Biochemist: A proline sits between a phenylalanine and an aspartate in a loop of our target, a DNA-binding protein from Verrucomicrobiota, or possibly one domain of it.

The target sequence is: MKLPLLAFVAVLSLATARAETPTYTAADAAKHVGETATVTDKVEGAYQAKGGNIFLNMGGTHPNAPFTAFIPSTSAEKFPDFKKMEGATISVTGKITAHKDKAEIVVRDPEQLTVKDAAADKGEGEKTEPNKTEEASPSPAAP

The starting nanobody is: QVQLVESGGGLVQPGRSLRLSCAASGYTGRYPLTAWYRQAPGKQRELVASISSEDKTKYADSVKGRFTISRDNGKNTVYLQMNSLKPEDTAVYYCNVVYTSYWGQGTQVTVSS

Modelled complex:
Amino acid sequence: MKLPLLAFVAVLSLATARAETPTYTAADAAKHVGETATVTDKVEGAYQAKGGNIFLNMGGTHPNAPFTAFIPSTSAEKFPDFKKMEGATISVTGKITAHKDKAEIVVRDPEQLTVKDAAADKGEGEKTEPNKTEEASPSPAAP
Amino acid sequence: QVQLVESGGGLVQPGRSLRLSCAASGYTGRYPLTAWYRQAPGKQRELVASISSEDKTKYADSVKGRFTISRDNGKNTVYLQMNSLKPEDTAVYYCNVVYTSYWGQGTQVTVSS
């Protein structure tokens, strides 16, 4: 009967791995500046500024969103389809910092960012014909 | 339950080609199966190639011109064609649905003379 006990221990190990990053809402993130955590909330706006930085404003409408996932321009090419995150609930993992009186996490790797609704109906409607390709594509090799 | 299965890895001589496949089952999420990463021993995992929902492709500089990412309509499968392989391409290759925690177990690619 020792094997079943080892299986329980393995399950507990998975649970503890998930518990290592505490999770907050966007509204609560500012209380936790300095912590490495996961912020989970709805993306109310996703845009790329002049210069290439990407902002995912969460937990409120801009300009009043309490939390932003900030993607530096040097990492922006790693984040395809970021605009499709508008309206989705996402989890953003990293160190919570303060920037211009708002909480943010700097996101450099797509692994820091998880869409929570993997069963969304809209995922299937994206069998795309690029009617109008998104030009200004950084790679002219993509038509 | 989402499962991603990589295949097509192996041992090849420099200059040869391999085609990797990544098949997804149980995935109906918002984003397509879209990226290949690799991890060589002692190194951090790095993005190799990605493909957007609009079929826009991106490549790491080290593989541009040699590797091609593509998607098979209707089979929920993404491919990585790897031509002109070099010893520095030796790594475990992983597929991933971008913006998710869904990863395959990886497939080993070894390029040695």

What kind of evidence do we have?

Structural biologist: Every structure and effect here is computed, and none comes from a binding measurement. Numbering runs sequentially along each chain, without an antibody scheme, so that proline is target P80. All swaps are in the nanobody.

Biochemist: The first mutant is L33→A, in CDR1. What does the leucine touch, and what follows?

Structural biologist: The starting design has no reliable placement on the target, so its contacts are unknown. The mutant is a far better predicted binder and becomes the working design. A33 rests against target P80. Probably its methyl group offers the proline ring a nonpolar surface where leucine is too bulky.

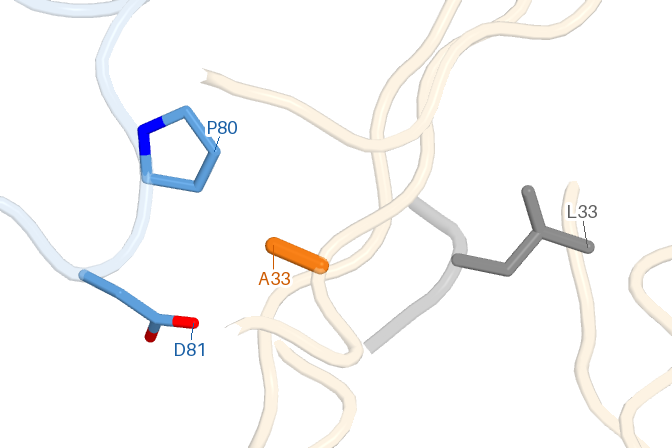
L33→A near target P80 and D81, with the old binder overlaid on the new pose, the old side chain gray, the new one orange and target residues blue. Here and below, any dashes link polar atoms that lie close in one sampled model; the description keeps to bonds found in a majority of the models.

Biochemist: What about R30→Y in CDR1 with K58→N in CDR2?

Structural biologist: R30 has no consistent target contact, while K58 lies against target E77. The modelled interface improves, and both swaps carry forward. The pose shifts, but Y30 makes no lasting contact and N58 still meets E77, so the contacts don't explain the gain.

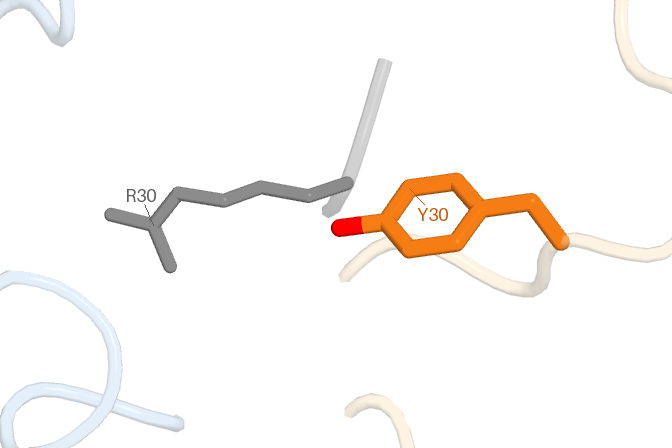
R30→Y, with the old binder overlaid on the new pose and no target residue close enough to draw.

Biochemist: And A33→S together with S50→A in CDR2?

Structural biologist: A33 leans on target P80, which S50 only grazes. The predicted effect is strongly negative. Both retain those contacts in a shifted pose, while S33 gains a hydrogen bond to target D81 and N58 one to the backbone of target E77. A hydroxyl may suit the proline less than a plain methyl, though either swap could be responsible.

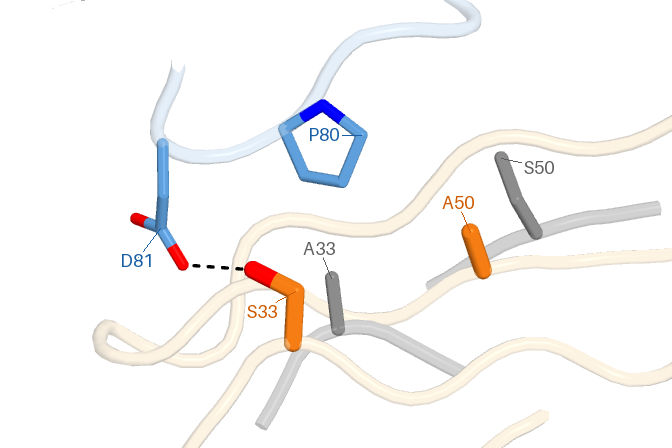
A33→S and S50→A beside target P80 and D81.

Biochemist: How does A33→P fare alone?

Structural biologist: It again replaces the alanine against target P80, and the mutant is a poorer predicted binder. P33 touches both P80 and D81, and the pose moves. Proline restricts the backbone and removes its amide hydrogen, which may cost more than the added contact returns.

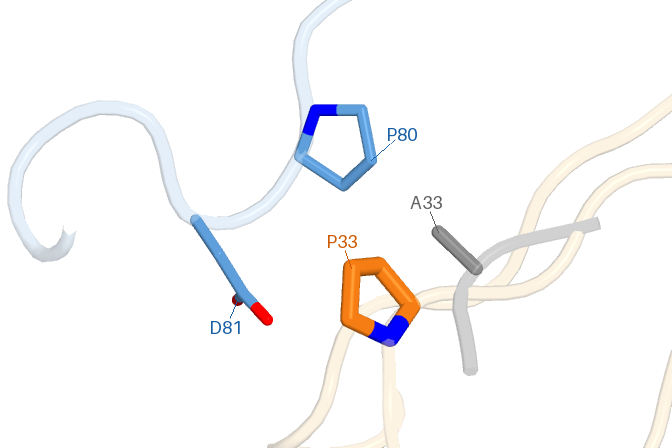
A33→P beside target P80 and D81.

Biochemist: Take S50→D, S52→D and S53→R, all in CDR2.

Structural biologist: S50 brushes target P80, and S52 brushes P80 and D81. S53 hydrogen-bonds to target D81 and K84, including a bond from its own backbone to D81. The modelled interface deteriorates sharply, leaving no dependable pose. The aspartates could repel D81, and arginine could disrupt the serine's bonds, but these effects can't be separated.

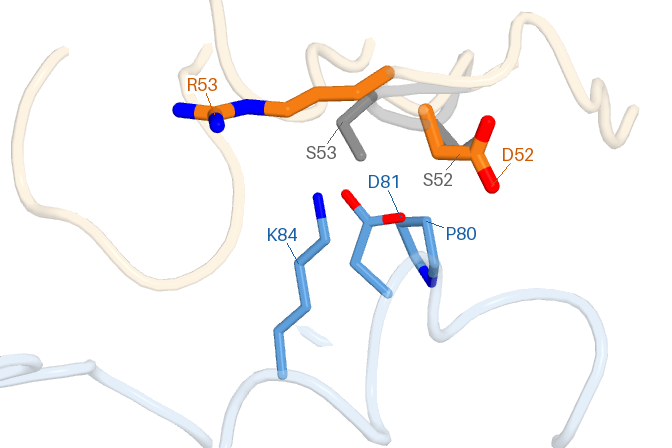
S53→R and S52→D overlaid on the earlier design's pose, with target P80, D81 and K84.

Biochemist: What does S50→F do by itself?

Structural biologist: The serine has only slight contact with target P80. This mutant is predicted to bind much more weakly. F50 reaches target K78 and P80, but the pose shifts, and S53 loses its backbone bond to D81 and its bond to K84. Binder E54 also comes close to the like-charged D81. The ring seems to pry CDR2 out of position.

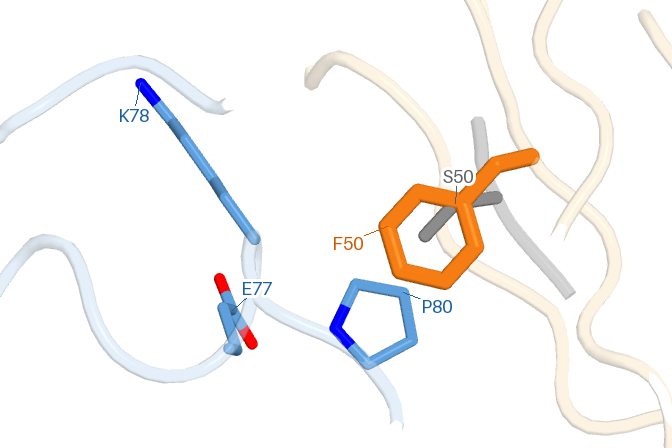
S50→F with target E77, K78 and P80.

Biochemist: In CDR3, what happens with V98→I and Y99→W?

Structural biologist: V98 sits against target P80. Y99 nestles among target F79, P80, M85, P110, L113 and V115, hydrogen-bonds to the P80 backbone, and pairs backbone to backbone with V115. The mutant is a much poorer predicted binder, with no credible placement. Both swaps add bulk, which may overfill a snug site, and tryptophan lacks the tyrosine hydroxyl.

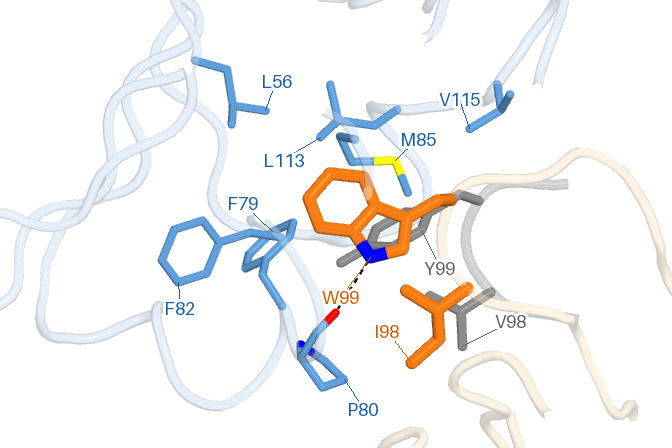
Y99→W and V98→I with target residues including F79, P80, M85, L113 and V115.

Biochemist: And S53→T with N58→H?

Structural biologist: S53 bonds to target D81 and K84, and N58 touches target E77. Predicted binding is about the same, so the working design stays. In a shifted pose, T53 preserves the hydrogen bonds and adds packing against D81, while H58 reaches both E77 and K78. Threonine presumably serves because it keeps the hydroxyl.

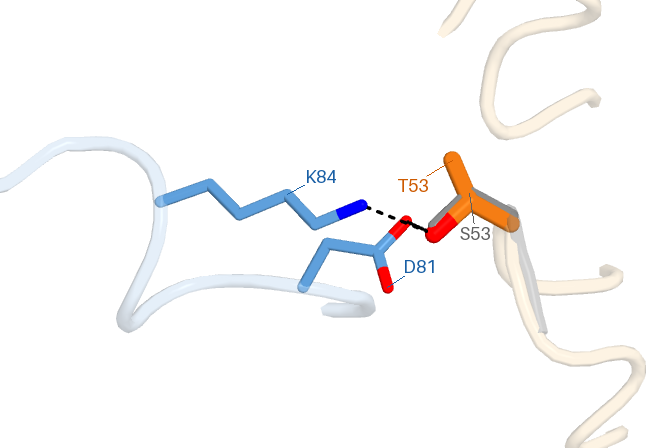
S53→T near target D81 and K84, with the old binder overlaid on the new pose.

Biochemist: How about N58→L with Y99→H?

Structural biologist: N58 meets target E77, and Y99 fills the hydrophobic hollow beside target P80. The predicted effect is negative, and large. L58 touches E77 and K78. H99 keeps much of the hollow and the V115 pairing, and bonds to the backbones of target P110 and L113. But the pose shifts, and binder residues 33, 98 and 99 all lose P80. Histidine may be too short to hold that loop, though the leucine could contribute.

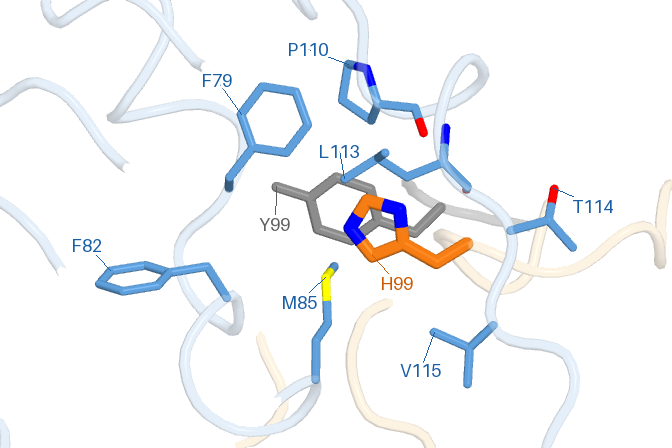
Y99→H with target residues including F79, M85, P110, L113 and V115.

Biochemist: Consider S52→K, S53→R and V98→D.

Structural biologist: S52 skims target P80 and D81, S53 bonds to D81 and K84, and V98 contacts P80. The mutant is predicted to bind far more weakly, and no trustworthy pose emerges. Positive charges might seem suited to D81, but K84 is nearby, and aspartate would put a charge against the proline ring. Any of these swaps could be at fault.

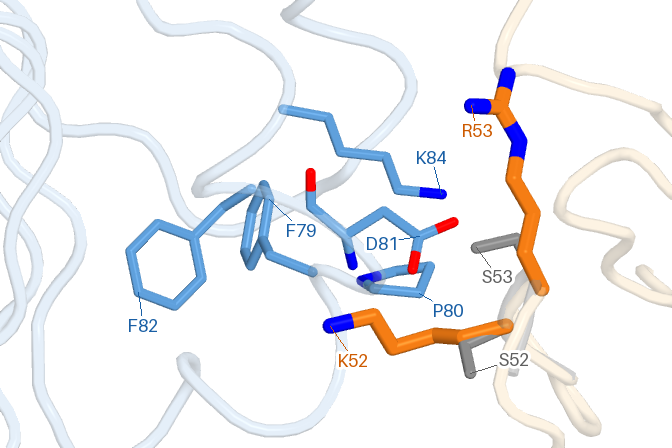
S53→R and S52→K overlaid on the earlier design's pose, with target F79, P80, D81, F82 and K84.

Biochemist: What of S52→D, V98→A and T100→S?

Structural biologist: S52 lightly touches target P80 and D81, V98 leans on P80, and T100 in CDR3 grazes target T114. The modelled interface deteriorates greatly. D52 presses against P80 and the like-charged D81, A98 hardly reaches P80, and S100 has no stable contact. As the pose moves, A33 gains D81, but binder Y37 loses target E111 and Y99 loses target P110. Repulsion and thinner packing are both plausible causes.

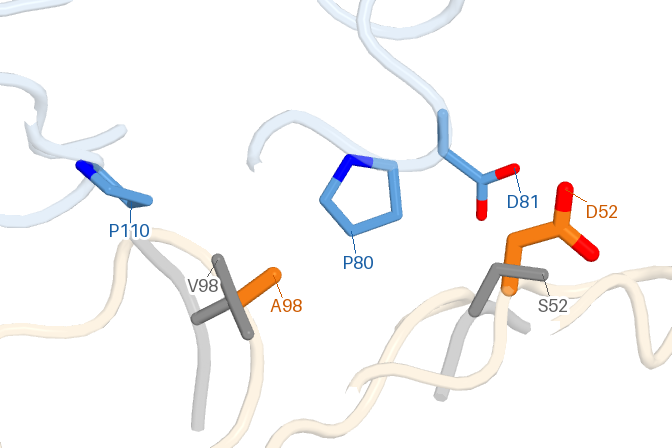
S52→D and V98→A with target P80, D81 and P110.

Biochemist: And Y27→M and Y31→K in CDR1, with N58→Y?

Structural biologist: Neither CDR1 tyrosine contacts the target consistently, and N58 touches target E77. This is a better predicted binder and becomes the working design. The pose shifts, with M27 and K31 making no lasting contact and Y58 lying along E77 and K78. Its broad ring may suit their aliphatic stems. Histidine and leucine reach the same pair in mutants that don't improve, however, and the CDR1 swaps may share the credit.

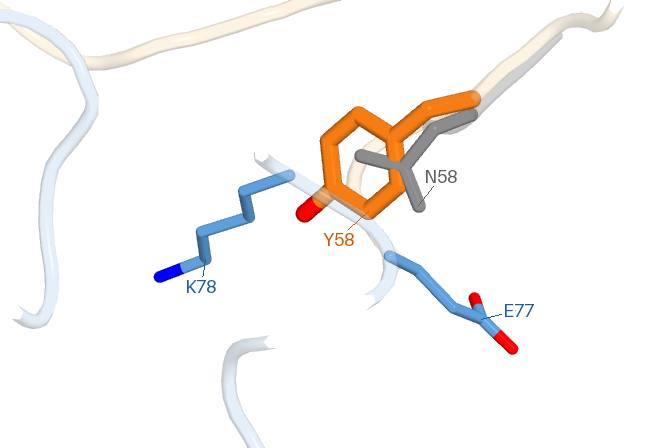
N58→Y with target E77 and K78.

Biochemist: What comes of Y30→V, Y58→T and Y99→M?

Structural biologist: Y30 has no regular partner, Y58 covers target E77 and K78, and Y99 occupies the hollow. The predicted effect is heavily negative, and the placement becomes uncertain. Methionine is hydrophobic but lacks the ring and hydroxyl, and threonine offers less surface. Either could explain it, and the swap at 30 can't be excluded.

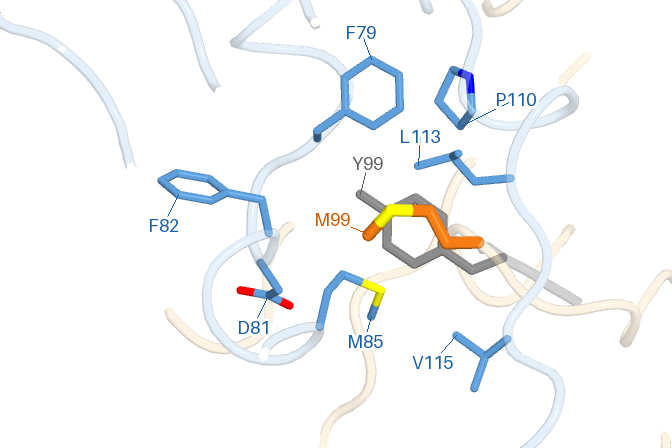
Y99→M with target residues including F79, M85, P110, L113 and V115.

Biochemist: And A33→K with T100→L?

Structural biologist: A33 rests on target P80, while T100 has no steady partner in this working design. The mutant is a far poorer predicted binder and has no convincing pose. A long, charged lysine probably fits badly where leucine already seems too large, though its effect isn't isolated.

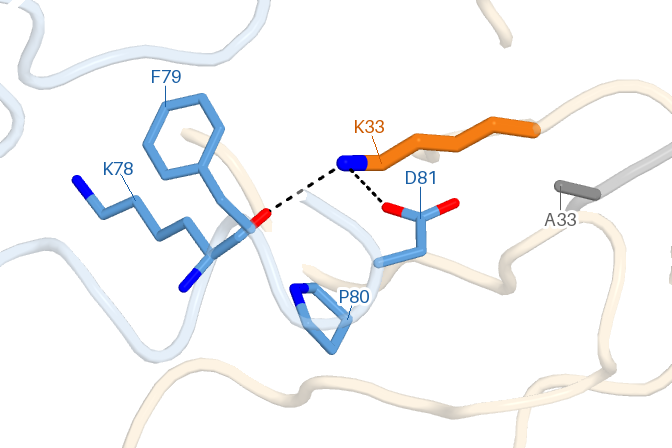
A33→K with target K78, F79, P80 and D81.

Biochemist: What does E54→D in CDR2 do?

Structural biologist: E54 just brushes target D81. The modelled interface is essentially unchanged in quality, and the swap isn't kept. The pose shifts and the shorter D54 has no persistent contact, suggesting that this marginal touch matters little.

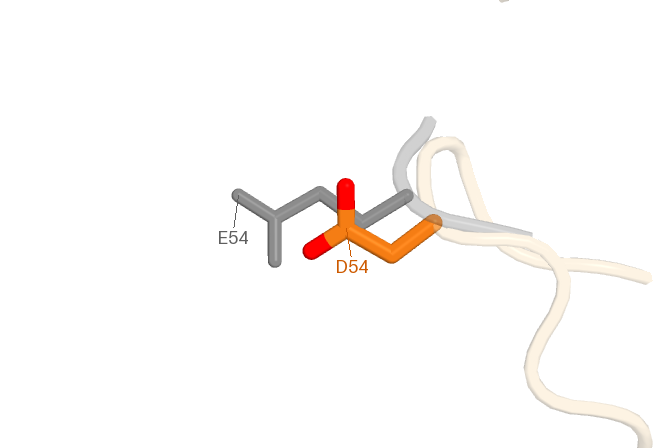
E54→D, with no target residue close enough to draw.

Biochemist: Which design is best overall?

Structural biologist: The working design carrying Y27→M, R30→Y, Y31→K, L33→A and K58→Y, the last by way of asparagine. It is a far better predicted binder than the start, with a confidently modelled interface.

Its sequence is: QVQLVESGGGLVQPGRSLRLSCAASGMTGYKPATAWYRQAPGKQRELVASISSEDKTYYADSVKGRFTISRDNGKNTVYLQMNSLKPEDTAVYYCNVVYTSYWGQGTQVTVSS

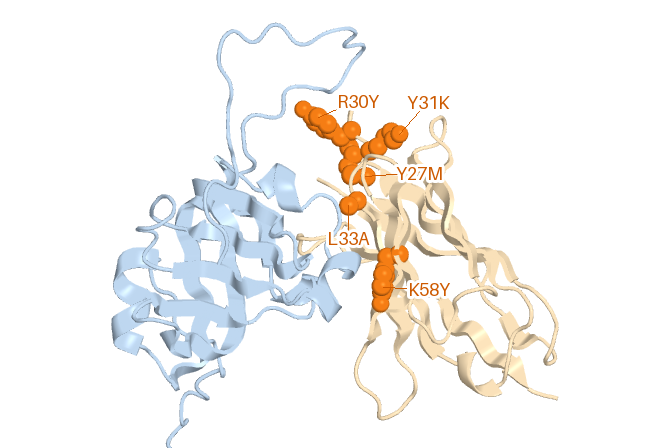
The final complex, with the target pale blue, the binder pale orange and side chains that differ from the start as orange spheres.

Biochemist: So what does this target want from a binder?

Structural biologist: The predictions favor compact nonpolar side chains against target P80, namely alanine at binder position 33 and valine at 98. They favor tyrosine at 99 in the hydrophobic hollow, although its replacements all come with other swaps. A small hydroxyl residue at 53 bonds to target D81 and K84, and tyrosine at 58 covers target E77 and K78.

The framework contributes too, though no swap tests it. Binder Y37 hydrogen-bonds to target D109, R45 forms a salt bridge with target E111, Y37 and W103 lie against E111, and L47 meets target K78 and P110.

The predictions argue against bulk at 33 or 50 and proline at 33, and, less certainly, against charges at 52, 53 or 98. Extra contacts appear to be worth little when they disturb the fit around target P80 and D81.